# Varying a minibinder against a thioesterase domain-containing protein

The target is a thioesterase domain-containing protein from Dimargaritaceae.

Target sequence: MPLHHVRTVFRRFIRHNGFDAAILAQLAIIEATPGRVVCQVPVQQENTNRLGTAHGGWLATIVDVAGSLSIASYGRDKTGVSVDINTSYLSAAKLGDMLTVDAVCLKLGRNLAFTQVDLKVGEKQVATGRHTKHLGGQPPHPAKPEPSS

Starting binder: MSRRVQKLTVFVTYFIDINGKPLYLVIVEAIIHDEDIEDEDKRNYVKRITMILNADISDEELVRIIEDAIKEVLR

In silico complex, binder last:
Amino acid sequence: MPLHHVRTVFRRFIRHNGFDAAILAQLAIIEATPGRVVCQVPVQQENTNRLGTAHGGWLATIVDVAGSLSIASYGRDKTGVSVDINTSYLSAAKLGDMLTVDAVCLKLGRNLAFTQVDLKVGEKQVATGRHTKHLGGQPPHPAKPEPSS
Amino acid sequence: MSRRVQKLTVFVTYFIDINGKPLYLVIVEAIIHDEDIEDEDKRNYVKRITMILNADISDEELVRIIEDAIKEVLR
């Protein structure tokens, strides 16, 4: 149920935003529970810098999107607008590596959500990030039904 | 000297939880490089402490809590 919902939200991101479609088309959501999403995405040539390693900006976009999906995993259709995205880079990922993306919503407050995203290749920690979002007052699904209007 | 702290980050924010309670989210995070680890792929890693605190504590108490967390991640 969370997995289907998160996949639906991700498809909407891809259809609504050409940037996400261009660089995250190969991202697959493999697990979802309330507050946590696990994705996999291969490092392809269009995602690399001149050295054949994953581009830092591409990794930061994964933090952006996966953090948002961890909010969606609570049943929310809309995940708010970014307040802050921070990414720290620990090790390189190479062309052909499979990134495992583990995104958690650390706290879902009334107006703010705080997420943490960790990126690995096997046991190698590639990057870690935080994505804070302003929720805009939309009620969560399914814990609080929306008003009929 | 086999172990170096590459980056230390303290993130502190005030927020209102779903029930209207004022809280702090505190994250203390160290990115560490350790040359003594045999597996090269594991030489760079993160140590992190994440805390949710009632926001009714004094500024001095908040600072003490953060300082203790820093000591712990650097230990």

All structures and binding effects here are a model's predictions, presumably reasonable guesses but not measurements.

## 1. R48L

What does R48L do in the binder's third strand?

Result: The variant ranks far worse than the starting design, which remains the running best. Binder R48 lies against target Q116, forms a salt bridge with D118 and hydrogen-bonds to T128. Leucine can form neither polar link, which probably explains why the model cannot place the variant reliably.

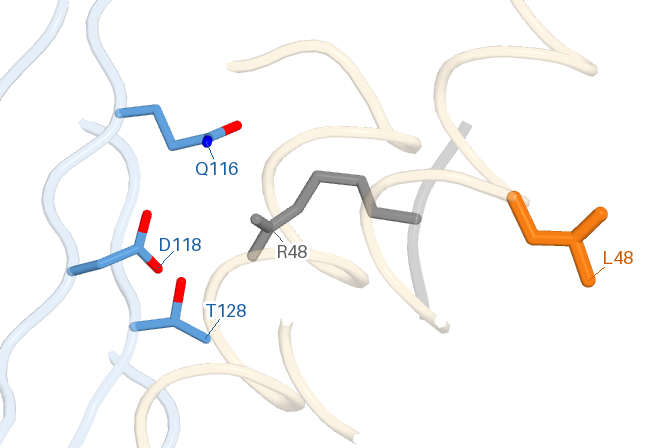
R48L near target Q116, D118 and T128, with the old side chain gray, the new one orange and target residues blue. These views use one predicted model apiece and draw its polar contacts as dashes; the discussion ignores those that don't recur across predictions.

## 2. F11Y + I31Q + K42L

How does F11Y + I31Q + K42L fare?

Result: Predicted binding is much weaker, and the docking uncertain. Binder F11 and I31 rest on target F114 and L90, while loop residue K42 pairs with E123. The mutations add polarity at hydrophobic contacts and remove a salt bridge; any could be responsible.

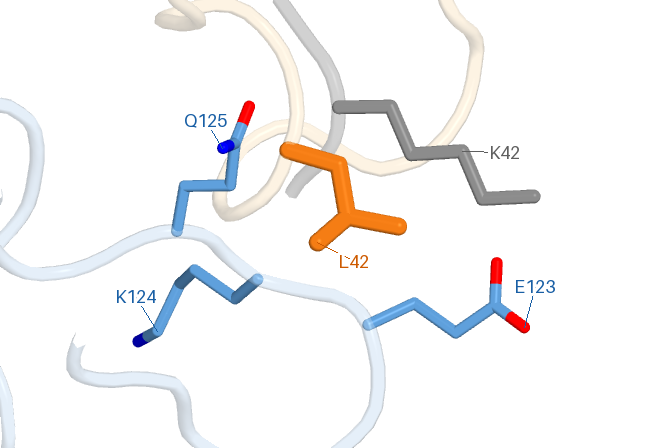
K42L beside target E123, K124 and Q125.

## 3. K7R + E29Q + N44I

What follows from K7R + E29Q + N44I, one mutation per strand?

Result: The modelled interface deteriorates sharply, leaving no dependable arrangement. Binder K7 hydrogen-bonds to target S88, E29 pairs with R130, and N44 hydrogen-bonds to the L90 backbone. Glutamine lacks the charge and isoleucine the amide for these roles, but their effects cannot be separated.

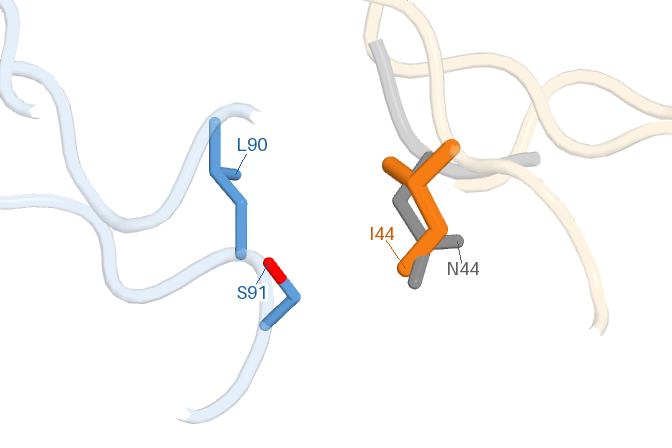
N44I beside target L90 and S91.

## 4. I18S + E29Q + N44L

How does I18S + E29Q + N44L compare?

Result: It ranks far worse, with no trustworthy placement. Binder loop residue I18 only grazes target G109 and R110. Giving up the salt bridge to R130 and the hydrogen bond to L90 seems likelier to matter.

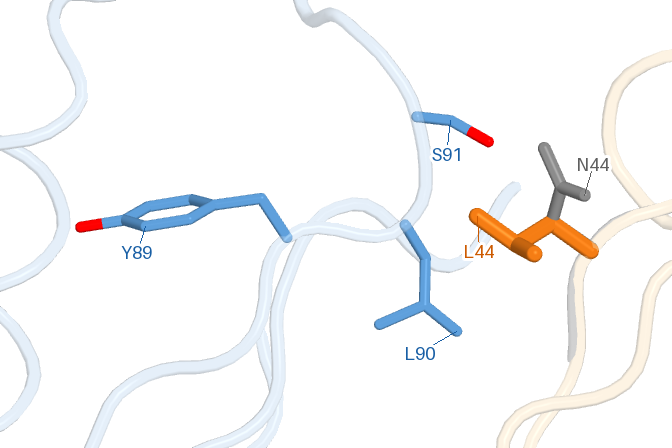
N44L near target Y89, L90 and S91.

## 5. G20D + Y45E

What do the acidic mutations G20D + Y45E do in strands 2 and 3?

Result: They are computed to be highly unfavorable, and the binder's position becomes unclear. Binder G20 just brushes target R110, and Y45 brushes L90 and Q125. Such light contacts do not explain the drop.

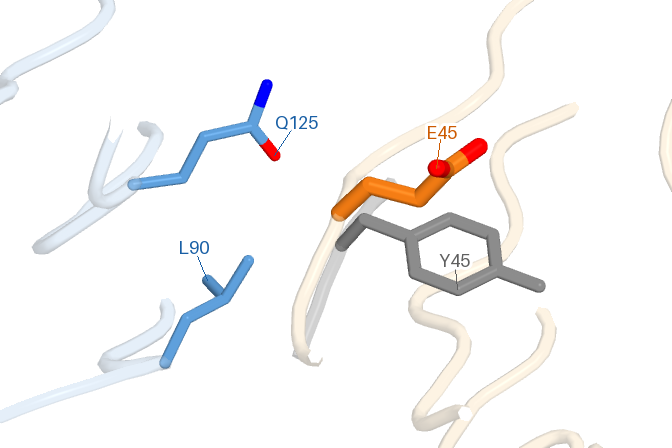
Y45E near target L90 and Q125.

## 6. F15I + I16V + R48M

What is the effect of F15I + I16V + R48M?

Result: The variant is predicted to bind far worse and finds no convincing fit. Binder F15 covers target K107 and F114, and I16 makes a backbone hydrogen bond with R110. Valine could keep that bond, so losing the ring or R48's polar links is more suspect.

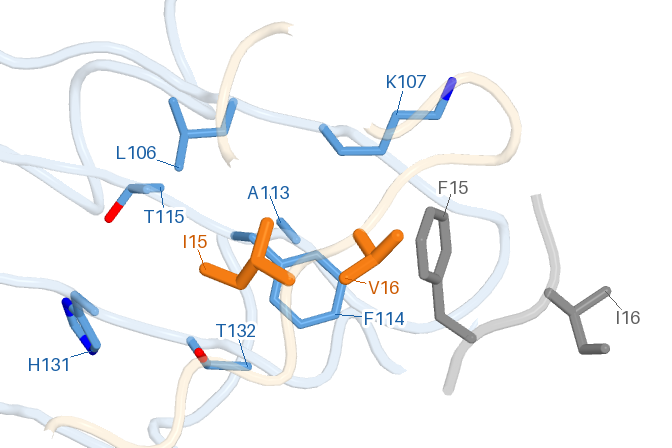
F15I + I16V with nearby target residues, including L106, K107 and F114.

## 7. F15W + I18V + K42H

How does the binder respond to F15W + I18V + K42H?

Result: It ranks worse, so the starting design stays. Binder W15 adds target G109 to its K107 and F114 contacts, V18 settles against G109, and D41 gains a backbone hydrogen bond to S91. However, H42 loses the salt bridge with E123, and V46 its backbone hydrogen bond to Q125. These losses may outweigh the gains.

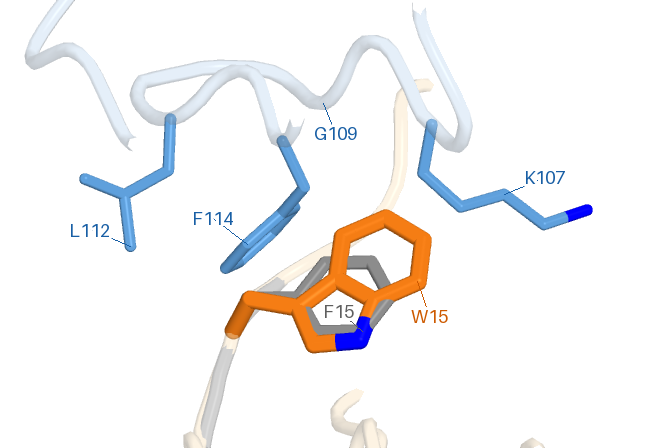
F15W among target K107, G109, L112 and F114.

## 8. T13D + F15Y + V46I

What does T13D + F15Y + V46I bring to strands 1 and 3?

Result: The modelled interface improves, and all three mutations enter the running best. Binder D13 stays against target F114, while Y15 keeps K107 and F114 and reaches G109. The larger I46 still meets L90 and trades a backbone hydrogen bond to Q125 for packing against Q125 and T128. Binder F11 also gains contact with N86. Fuller packing may account for the shared gain.

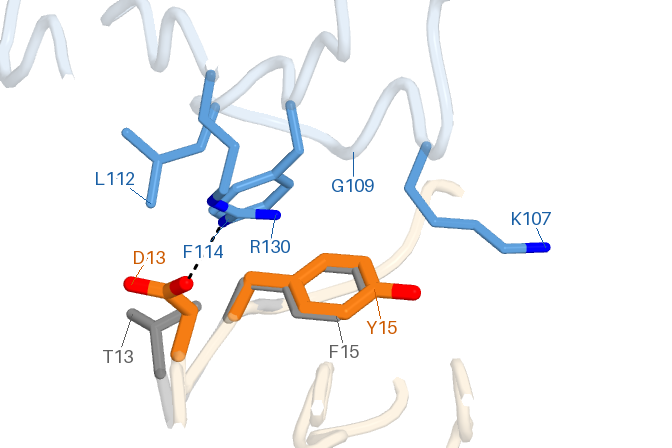
T13D + F15Y near target K107, G109, L112, F114 and R130.

## 9. E29Q

What does E29Q do alone in strand 2?

Result: It is predicted to weaken binding greatly, leaving the complex ill defined. In this running best, binder E29 only skims target T128, so its contacts offer no explanation. Its charge may help offset nearby positive residues.

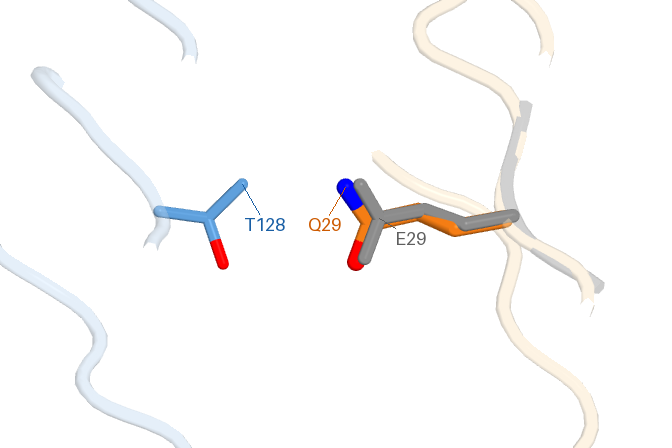
E29Q near target T128.

## 10. E29Y + I31F + D41N

How does E29Y + I31F + D41N turn out?

Result: The variant ranks far worse and cannot be docked with confidence. Binder E29 skims target T128, I31 meets L90, and loop residue D41 lies against K124. Added bulk or lost negative charge could be to blame.

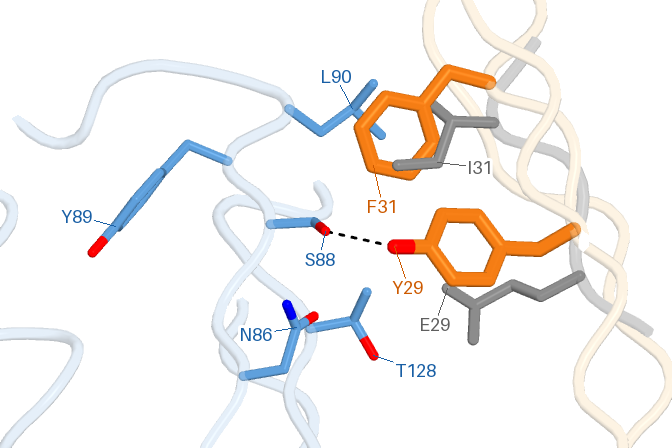
E29Y + I31F near target N86, S88, L90 and T128.

## 11. Y15F

What happens when Y15F restores the original residue?

Result: The reversal is computed to be strongly unfavorable, with no reliable binding mode. Binder Y15 spans target K107, G109 and F114, and the mutation removes only its hydroxyl. That group appears important in this background, although no hydrogen bond to the target explains why.

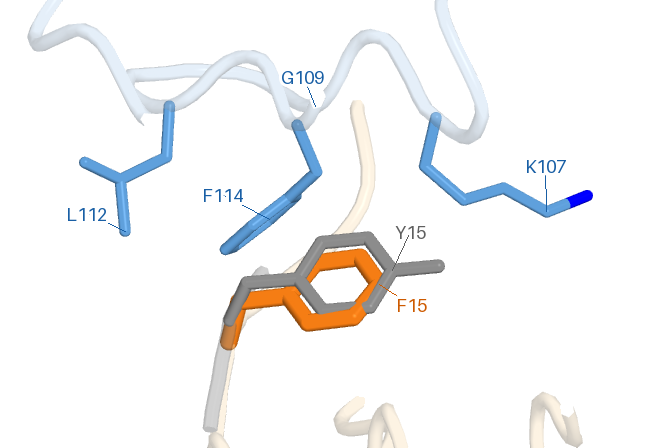
Y15F near target K107, G109, L112 and F114.

## 12. K7Q

What does K7Q change in strand 1?

Result: Predicted binding falls steeply, and the placement is doubtful. Binder K7 hydrogen-bonds to target S88. Glutamine can donate hydrogen bonds too, so lysine's reach or charge may be what counts.

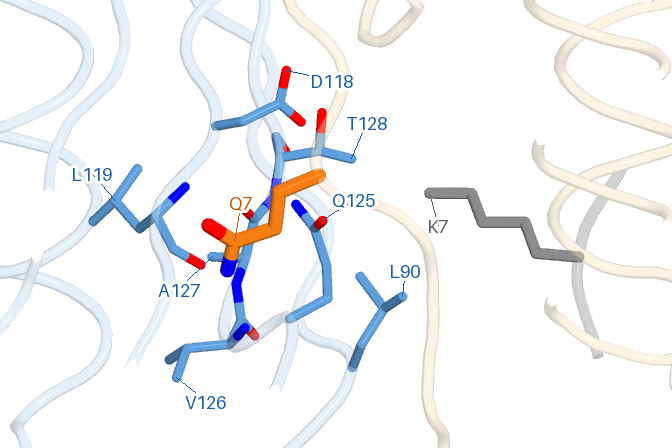
K7Q with target residues including L90, D118, Q125 and T128.

## 13. R48M

How does R48M fare on its own?

Result: It ranks far worse, without a credible complex. Binder R48 now hydrogen-bonds to target Q116 as well as T128, and still pairs with D118. Methionine is long and flexible but, like leucine, lacks the charged head that this polar patch seems to require.

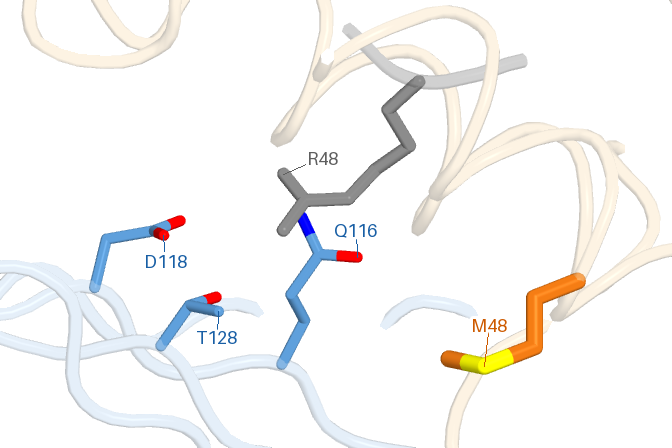
R48M near target Q116, D118 and T128.

## 14. Y45M

What comes of Y45M in strand 3?

Result: The modelled interface deteriorates badly, and the binder's location is unresolved. Binder Y45 has only glancing contact with target L90, too little to explain this. The ring may instead support the binder's own structure.

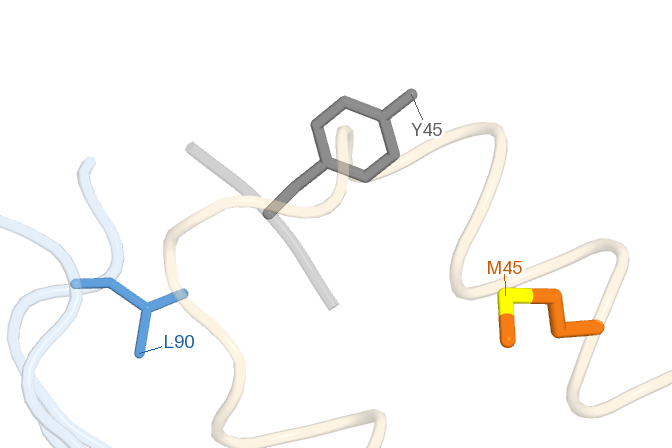
Y45M near target L90.

## 15. Y15W + L25Y + D41E

What do the larger side chains of Y15W + L25Y + D41E do?

Result: The variant is predicted to bind far worse, with no secure orientation. Binder Y15 and L25 both lean on target F114, so enlarging them together may crowd it. D41E also lengthens the residue against K124, leaving the cause open.

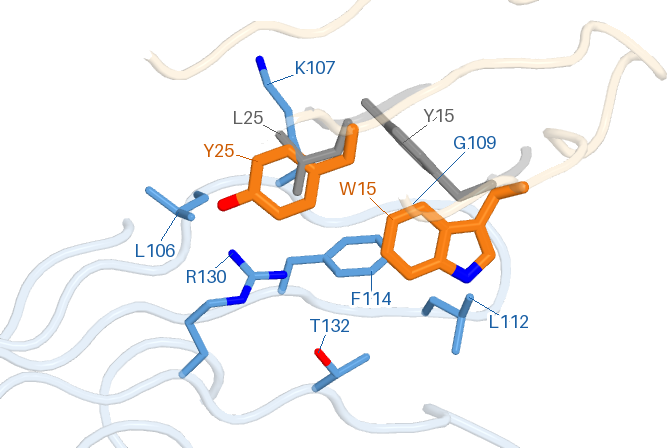
Y15W + L25Y near target residues including K107, L112 and F114.

## 16. Y14L + E29S + Y45M

How does Y14L + E29S + Y45M rank?

Result: It ranks far worse, and the predicted complex is unreliable. Binder Y14, E29 and Y45 only graze target L112, T128 and L90, respectively. Y45M causes such a drop alone, so little can be learned about the others.

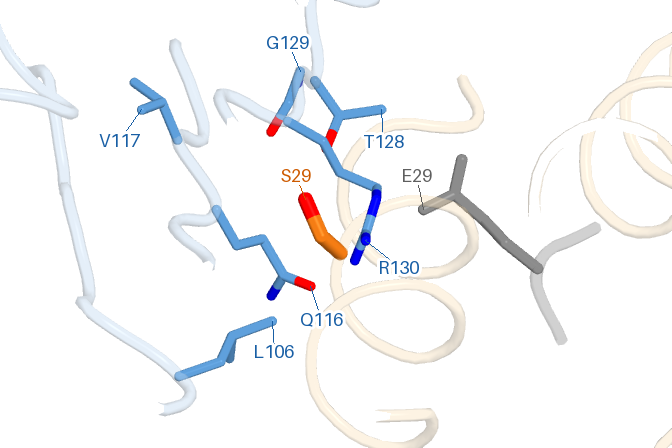
E29S near target residues including Q116, T128 and R130.

## 17. I52D

What does I52D do in strand 3?

Result: It is predicted to strengthen binding and joins the running best. Binder I52 lies against target K107; aspartate keeps that contact and adds a salt bridge. Binder L25 now meets K107 too. Matching the lysine's charge is the likely benefit.

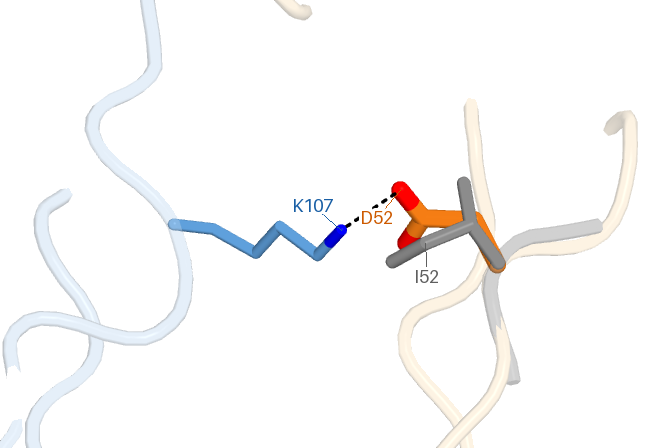
I52D beside target K107.

## 18. F11W + I27Q

What is the effect of F11W + I27Q in strands 1 and 2?

Result: The variant ranks better, and both mutations are kept. Binder W11 lies against target N86 and R130, as F11 does in the preceding design. Q27 replaces isoleucine's nonpolar contact with R130 by hydrogen bonds to Q116 and R130. Target R130 also switches its salt bridge from binder E29, its partner again just before this change, to D13, and is no longer close to the like charge of binder R48. Better polar pairing plausibly helps, though neither mutation is tested alone.

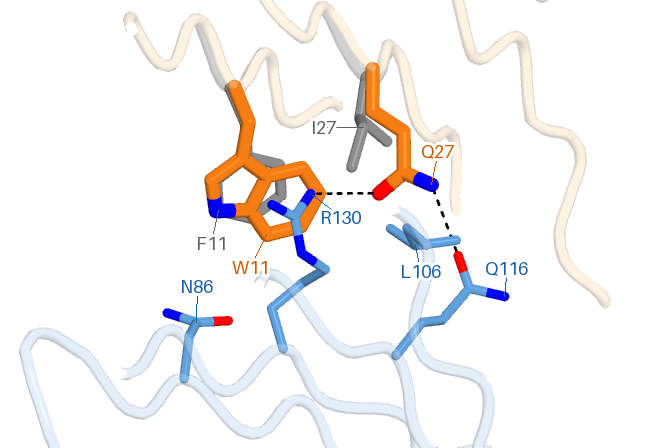
F11W + I27Q near target N86, L106, Q116 and R130.

## The resulting design

The overall best carries F11W + T13D + F15Y + I27Q + V46I + I52D. It ranks far better than the starting design, and its interface is confidently predicted.

Final binder: MSRRVQKLTVWVDYYIDINGKPLYLVQVEAIIHDEDIEDEDKRNYIKRITMDLNADISDEELVRIIEDAIKEVLR

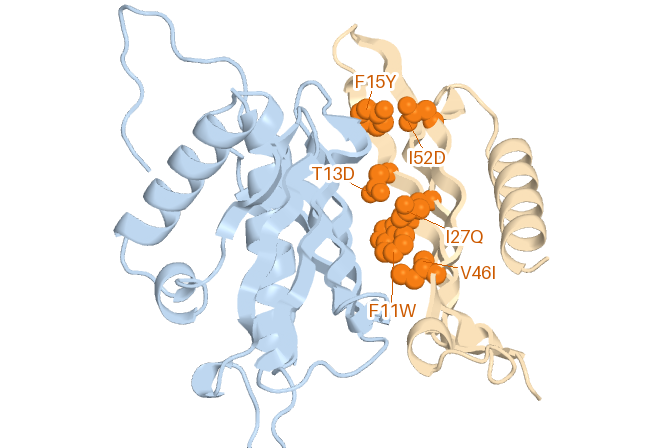
The final complex, with the target pale blue, the binder pale orange and mutated side chains as orange spheres.

## What this target wants

The predictions favor a sheet that combines packing with well-placed polar groups. Single mutations give the clearest guidance: binder R48 for target Q116, D118 and T128; Y15 over K107, G109 and F114; K7 for S88; and D52 for K107.

With less direct evidence, they favor an aromatic residue at binder 11, an acid at 13 and an amide at 27 around target R130. Aliphatic side chains suit binder 25, against F114, and 31 and 46, against L90. Binder N44 hydrogen-bonds to target L90 and S91, the I16 backbone pairs with R110, and D41 and K42 meet K124 and E123.

The predictions argue against hydrophobic replacements for binder R48, removing the Y15 hydroxyl, and glutamine in place of K7. They also disfavor E29Q and Y45M in the background tested, so light contact with the target does not make a position safe to change.